Interviewer: The starting design is an 85-residue minibinder: PKKKKAGKKITEEEFILMLIEAFEDFEEEAKRVAGDGKLSEEEFERLFHRFVDEFYDKYRFYFPEKKRDKLRELFFRLLKRFWRR
Its target is a bacterial hydrogenase formation chaperone of the HypC/HybG/HupF family: MCLAVPMRVLKIENHIATVDSAGVQIQADASLVPGVEVGDYVLIHAGFAIEVLKPAEAEETLRLIREMVEGSEEPA

A model of the two together, with the target as the first chain:
């Protein structure tokens, strides 16, 4: 499974990261990103965390997601 | 007068699930278009434009037209990894 949406690491146990975005939670193997910590944002591909995102990049993407859902109704 | 574009709110969770589905569809199509290679700039631009339009048209009930530019920016951030620069 390939997820381009930034996922925040909630916990890490035995190299398995539990990651979340807005309540969508999955587990991913974090072996490819040594040094990942709780609170980091990662990209997931094929069940693996493949990249740790810079916070500013992740926050901007998440901001765009939030803006898309806010004010989904057009003004009259 | 006809009913205006109905604003049905979606949750962030619902939108993320929509994005995940679209991302998977994009990946499948990218594999078909690129064959055994990577998406060229022309291939990426064509597929990207098509997917943004299709996503917007599929979910237009949730998103006013003025959000098309934001959707495009969001999709670019999510899909740029399929483009070889």
């Amino acid at each position: 499974m390939c997820l381009a949406v930034p996922m925040r690491v909630l916990k890490i146990e035995n190299h398995i990261a539990t990651v979340d975005s807005a309540g969508v939670q999955i587990q991913a193997d974090a072996s490819l990103v040594p040094g990942v910590e709780v609170g980091d944002y990662v990209l997931i591909h094929a069940g693996f965390a493949i990249e740790v995102l810079k916070p500013a990049e992740a926050e901007e993407t998440l901001r765009l997601i939030r803006e898309m859902v806010e004010g989904s109704e057009e003004p009259a | 007068p006809k009913k205006k574009k109905a604003g049905k709110k979606i949750t962030e969770e619902e939108f993320i699930l929509m994005l995940i589905e679209a991302f998977e569809d994009f990946e499948e199509e990218a594999k078909r278009v690129a064959g055994d290679g990577k998406l060229s700039e022309e291939e990426f631009e064509r597929l990207f434009h098509r997917f943004v339009d299709e996503f917007y048209d599929k979910y237009r009930f949730y998103f006013p037209e003025k959000k098309r530019d934001k959707l495009r920016e969001l999709f670019f951030r999510l899909l740029k990894r399929f483009w070889r620069r």
How does the binder sit?

Designer: Its first and third helices cover two largely nonpolar patches. Binder F15, L71 and L74 meet the target helix around L64, I65 and M68, while binder I20, F23 and L78 meet the target's N-terminal loop, C2 to V5. Binder L19 spans both. All structures and outcomes here are computed, not measured.

Interviewer: What comes of K8R, E27R and F63Y in the binder?

Designer: A predicted loss against the start, our reference. Binder Y63 keeps target M68 and adds a hydrogen bond to its backbone, R27 stays against target C2, and R8 grazes target E74. Elsewhere, packing on target V5 and I65 thins, which may outweigh the new bond.

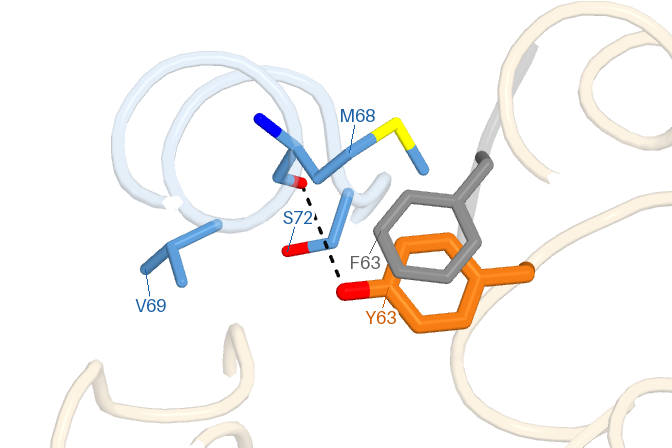
F63Y beside target M68, V69 and S72, with the old side chain gray, the new one orange and target residues blue. Here and below, any dashes link polar atoms that lie close in one sampled model; the text follows the consensus of the predictions, so the two can differ.

Interviewer: And Y62I, K67R, L78R and R81F?

Designer: This round gives a predicted loss. Binder R78 pairs with target E57 but leaves V5, while F81 cannot keep the salt bridge to target E51. A charge may fit poorly where leucine covered nonpolar side chains.

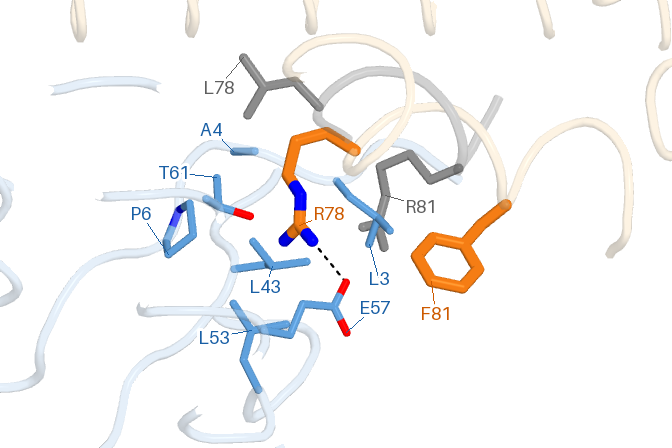
L78R and R81F near target L3, A4 and E57.

Interviewer: How about K9E, I16F, F23H and R81A?

Designer: Again a loss is predicted. Binder F16 trades target S21 and V24 for V5, and H23 and A81 lose their predecessors' contacts. Binder E9 also brings negative charge near target E73, possibly repelling it.

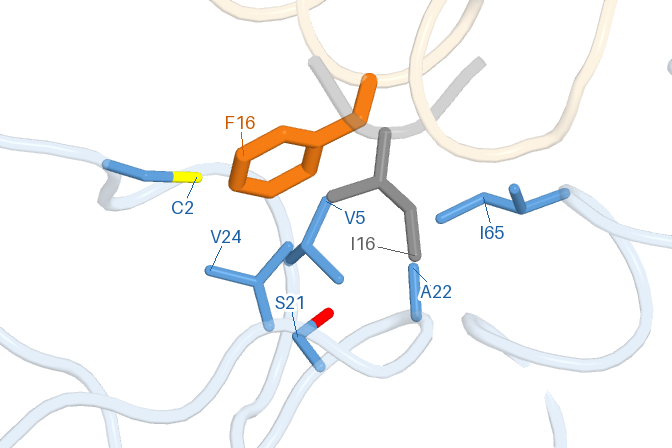
I16F among target V5, S21 and V24.

Interviewer: What about K8R, F23A, P64A and R81I?

Designer: The prediction is essentially unchanged, so the start remains the reference. The alanines give up packing on target C2 and E74, and binder I81 drops the bridge to target E51. Those contacts appear dispensable here.

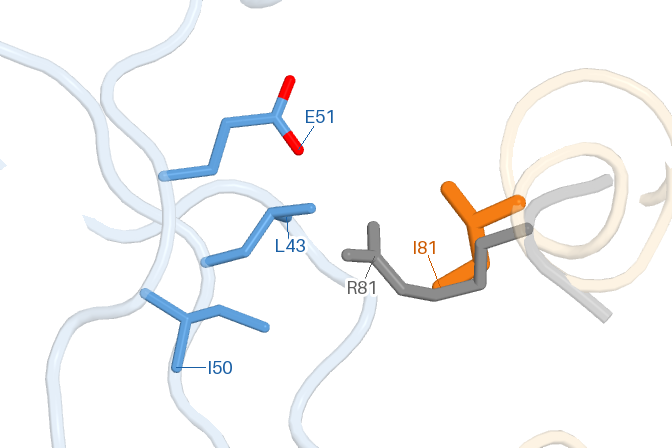
R81I beside target L43, I50 and E51.

Interviewer: Next come L19Y, F23W, E27V and K66M.

Designer: They bring a large predicted loss. The binder cannot be placed reliably, so its new contacts are unknown. Binder L19 lay between target V5 and I65, and F23 against target C2 and A4; larger rings may crowd those sites.

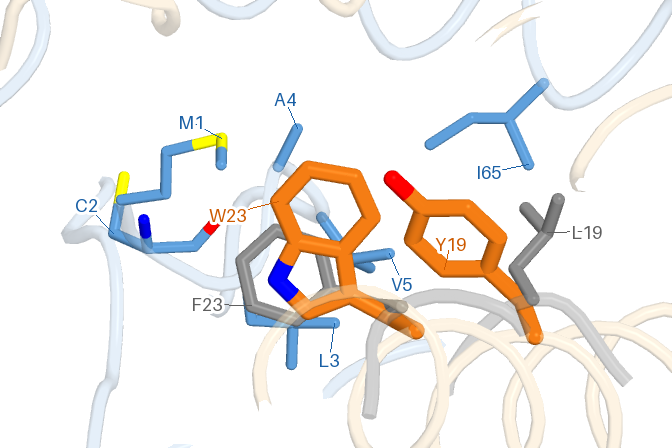
F23W and L19Y with target C2, A4, V5 and I65.

Interviewer: How do K3H, E13K and R81I fare?

Designer: About level in the prediction, and they are not kept. Binder K13 settles against target G23 and V24, which glutamate only grazed. Binder I81 exchanges a salt bridge for packing on target L43 and E57, while binder R84 takes over target E51, perhaps compensating.

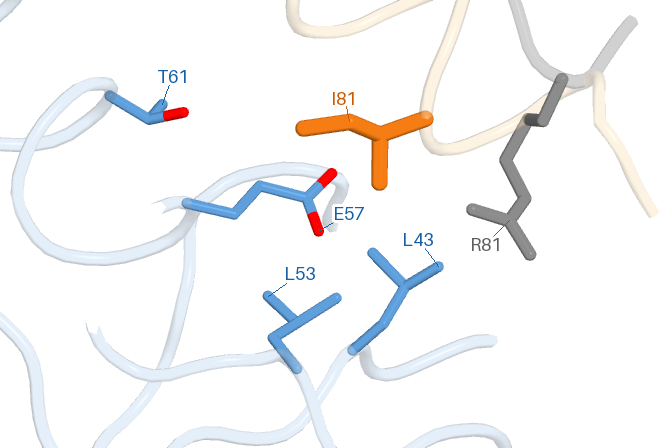
R81I near target L43 and E57, with the old binder laid onto the new pose.

Interviewer: And I10K, E65F, R77Q and L78I?

Designer: That set is a predicted loss. Lysine in the binder's loop gives up I10's hydrophobic contact with target V69. In the third helix, Q77 meets target L64, but branched I78 swaps target V5 for T61. Either lost nonpolar contact could matter.

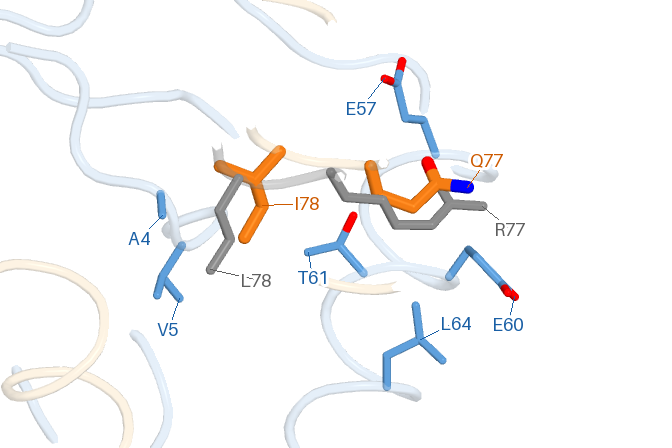
R77Q and L78I with target A4, V5, T61 and L64.

Interviewer: What follows from I10Y, T11I and K67R?

Designer: Another predicted loss. Binder I11 picks up target V69 as Y10 lets go. Binder R67 rests on target M68 and G71 but lacks lysine's hydrogen bonds to the backbone of target E67 and E70, which may contribute.

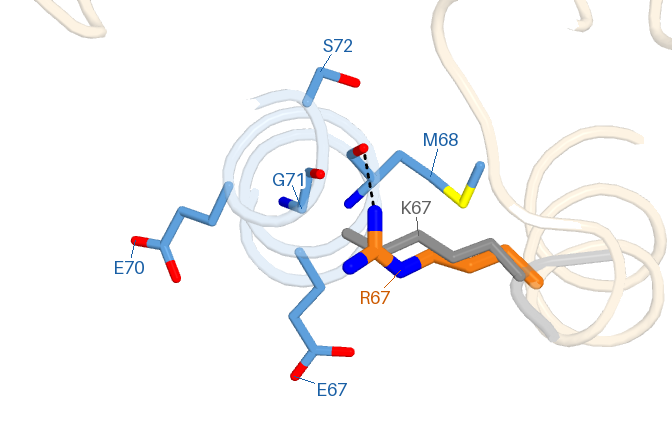
K67R beside target E67, M68, E70 and G71.

Interviewer: How about I16V, F23T and K67Q?

Designer: A predicted gain, and this becomes the reference. The smaller binder V16 and T23 retain target V24 and A4 respectively, releasing target S21 and C2. Binder Q67 hydrogen-bonds to the backbone of target M68 and lies against M68 and G71. A neutral amide may suit this helix end, though no substitution is isolated.

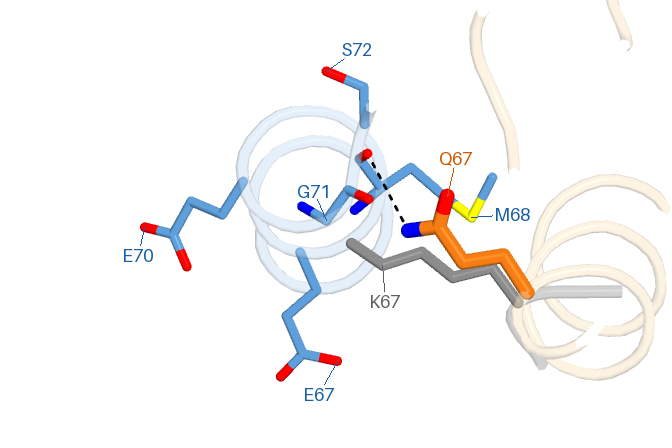
K67Q beside target E67, M68 and G71.

Interviewer: What do V16M, L19F, F63K and L71N do?

Designer: The predicted loss is large, with no trustworthy placement of the binder. Its F63 and L71 both covered target M68, and polar replacements probably serve that methionine poorly. Extra bulk at binder positions 16 and 19 may also interfere.

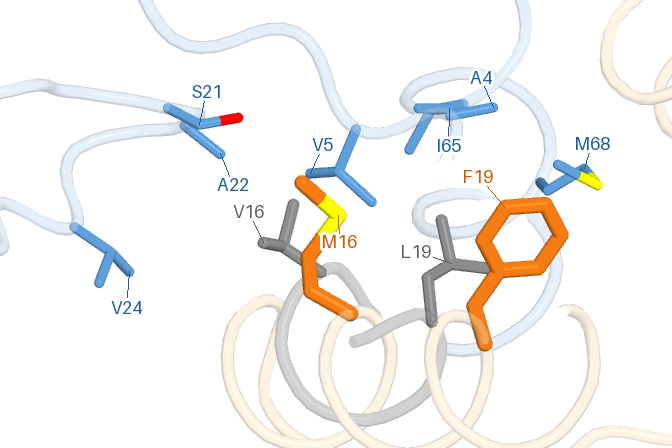
V16M and L19F with target V5, V24 and I65.

Interviewer: And G7L, K66R and E73R?

Designer: No appreciable change is predicted, so the reference stands. Binder R66 gains a salt bridge to target E74, R73 eases off target L64, and L7 only skims the target's tail. A charge pair on that possibly mobile tail may be worth little.

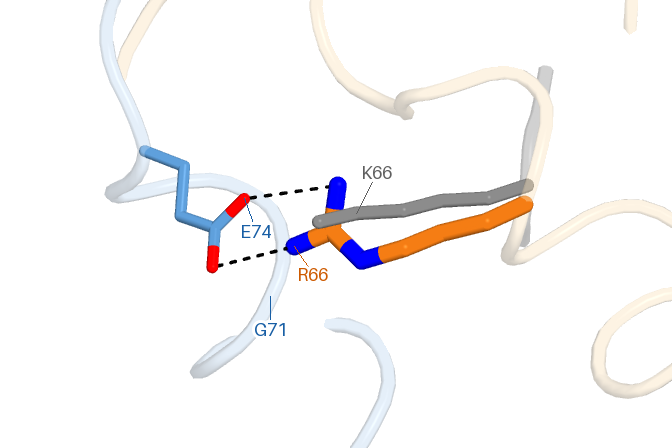
K66R near target G71 and E74.

Interviewer: Where do E12D, E13Q, E27G and K70W lead?

Designer: To a predicted loss. The shorter binder D12 withdraws from target A22, I65 and V69, and G27 loses a hydrogen bond to target H45. Binder W70 reaches target M68 but sacrifices the salt bridge to target E67. Any of these could contribute.

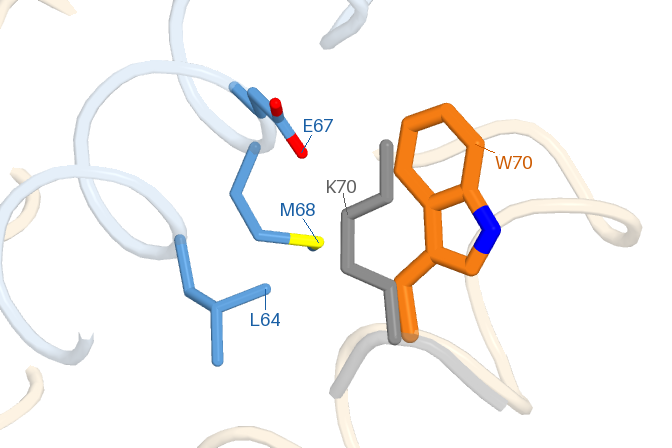
K70W beside target L64, E67 and M68.

Interviewer: What about K5H, K9N, E13M and L19Y?

Designer: A large loss is predicted. Binder N9 leaves target E73, and M13 moves from target V24 to A22 and G23. Binder Y19 touches target A4 and V5 but no longer I65, suggesting that tyrosine links the two patches less well than leucine.

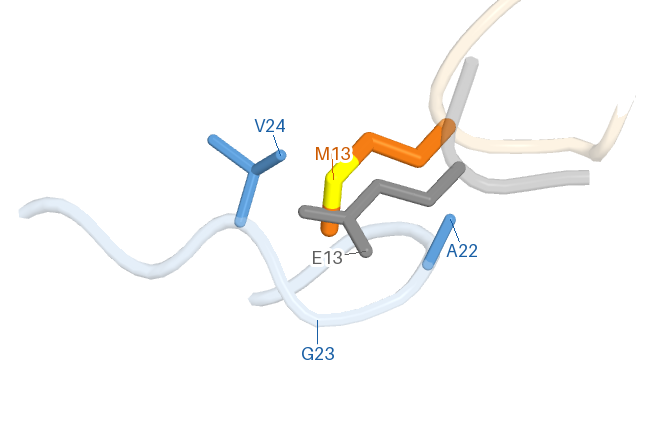
E13M near target A22, G23 and V24.

Interviewer: Next are E13K, M18A, E73R and K80R.

Designer: Together they give a predicted gain and form the new reference. Binder K13 keeps target V24, A18 has no stable contact, and R73 and R80 only brush the target. Elsewhere, binder K9 gains a hydrogen bond to the backbone of target E70. Added positive charge may suit this acidic target, but E13K and E73R each appeared in level rounds, so the cause is unsettled.

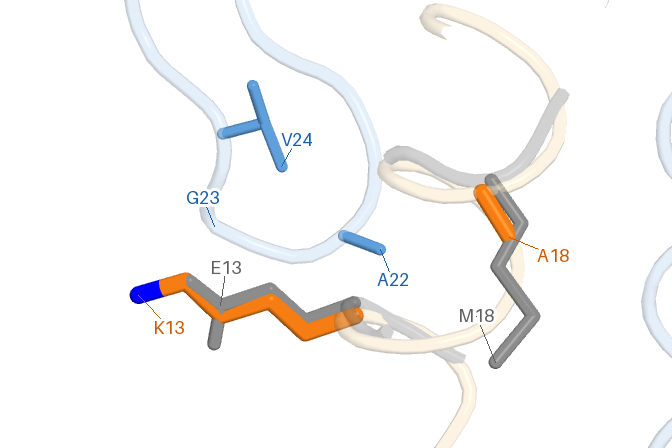
E13K and M18A with target A22, G23 and V24.

Interviewer: How do I20G, K70I, L78I and R81I compare?

Designer: They come out as a predicted loss. Binder G20 has no side chain to cover target L3, and I78 again releases target V5. Binder I70 preserves lysine's packing but cannot pair with target E67, so both charge and nonpolar coverage may matter.

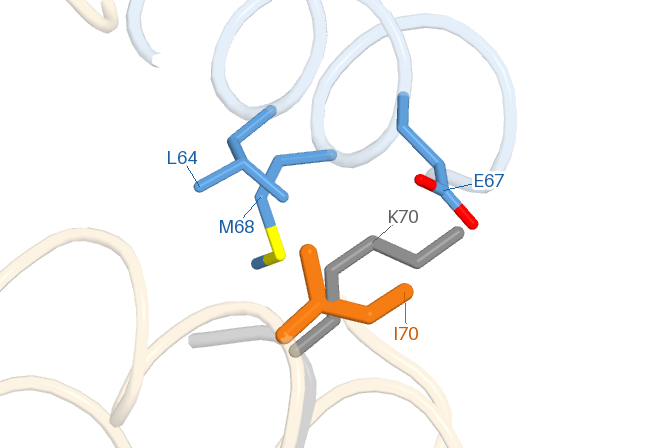
K70I beside target L64, E67 and M68.

Interviewer: And E12A, F15Y, F63W and L78S?

Designer: A large predicted loss, with the binder shifting position. Its Y15 loses target M68, A12 loosens from target A22, and W63 loses target S72. Small, polar S78 abandons target A4 and V5. Disturbing both patches at once may explain the shift.

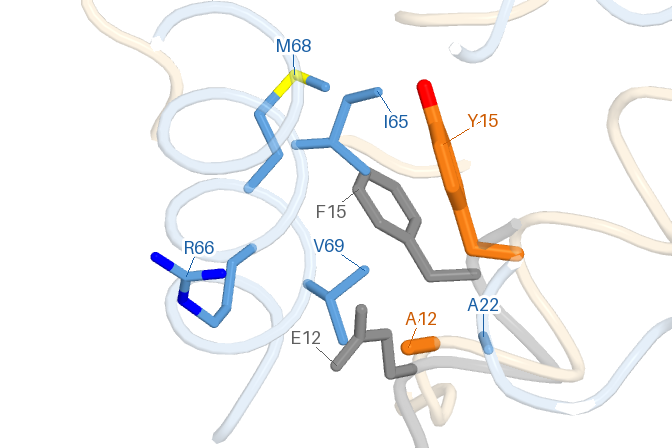
F15Y and E12A with target A22, I65, M68 and V69.

Interviewer: What happens with K9R, E12R and F15Y?

Designer: Here too the predicted loss is large. Binder R9 trades its bond to the target backbone for a salt bridge with target E73, R12 adds packing, and Y15 keeps phenylalanine's partners. These contacts hardly explain the size, although binder Y62 and P64 lose their hold on the target's tail. Burying tyrosine's hydroxyl may be costly.

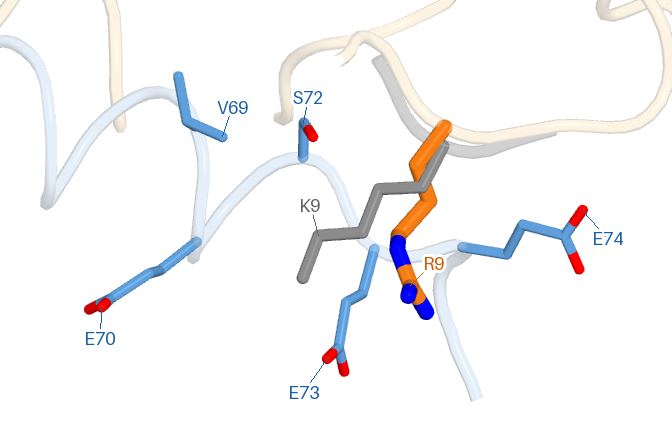
K9R near target E70, S72 and E73.

Interviewer: How about I10M, T11Y and R77H?

Designer: The round yields a predicted loss. Binder R77 hydrogen-bonded to target T61 and the backbone of E57; the shorter histidine bonds to target E60 instead. Binder M10 adds a backbone hydrogen bond to target S72, but other tail contacts disappear, perhaps offsetting it.

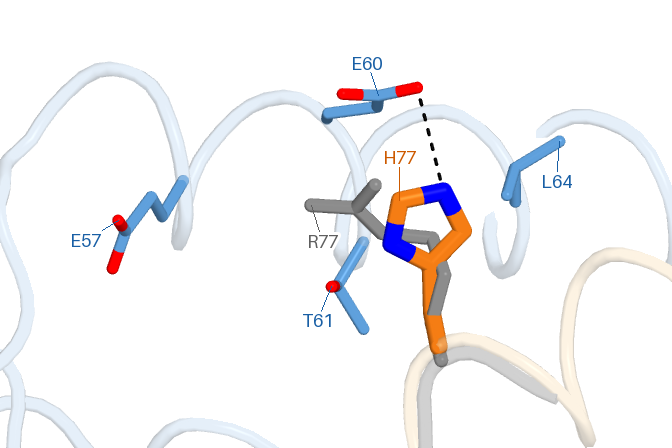
R77H beside target E57, E60 and T61.

Interviewer: And K13V, L78F and R80K?

Designer: They produce a large predicted loss. Binder V13 moves from target V24 to A22, F78 keeps target A4 and V5 while adding T61, and K80 stays peripheral. Binder K70 loses packing on target L64 and E67. The ring might wedge the helix away, but the contacts give no clear answer.

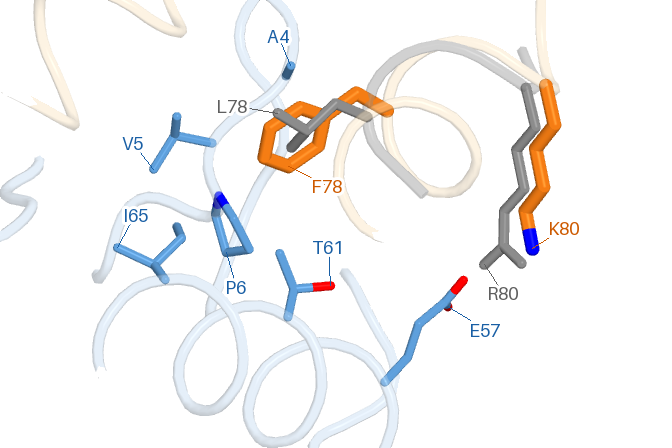
L78F and R80K with target A4, V5, E57 and T61.

Interviewer: Which design is best overall?

Designer: The one carrying I16V, F23T and K67Q, followed by E13K, M18A, E73R and K80R. It shows a large predicted gain over the start, with moderate confidence in its modelled interface. Its sequence is: PKKKKAGKKITEKEFVLALIEATEDFEEEAKRVAGDGKLSEEEFERLFHRFVDEFYDKYRFYFPEKQRDKLRRLFFRLLRRFWRR

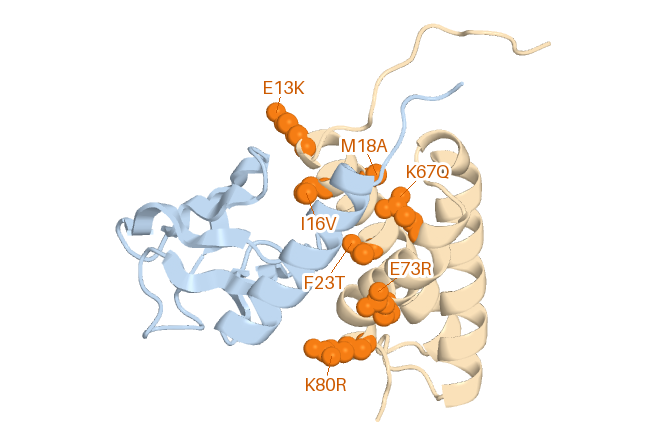
The whole final complex, with the target pale blue, the binder pale orange and side chains that differ from the start as orange spheres.

Interviewer: So what does this target want from a binder?

Designer: The predictions favor closely fitted nonpolar side chains: binder F15, L19, F63, L71 and L74 against the target helix from L64 to V69, and binder I20 and L78 against target L3 to V5. Smaller residues fit at binder positions 16 and 23. Around that core, they favor polar partners: binder K9 and Q67 bonding to the target backbone, K70 pairing with target E67, and R77 reaching target E57 and T61.

They disfavor aromatics at binder position 19 and tyrosine at 15, which appear only in large losses. Every round replacing binder I10, E12, F63 or L78 also loses. Because substitutions come in groups, these preferences are inferences, but they argue against trading fitted hydrophobic packing for extra bulk or a new salt bridge.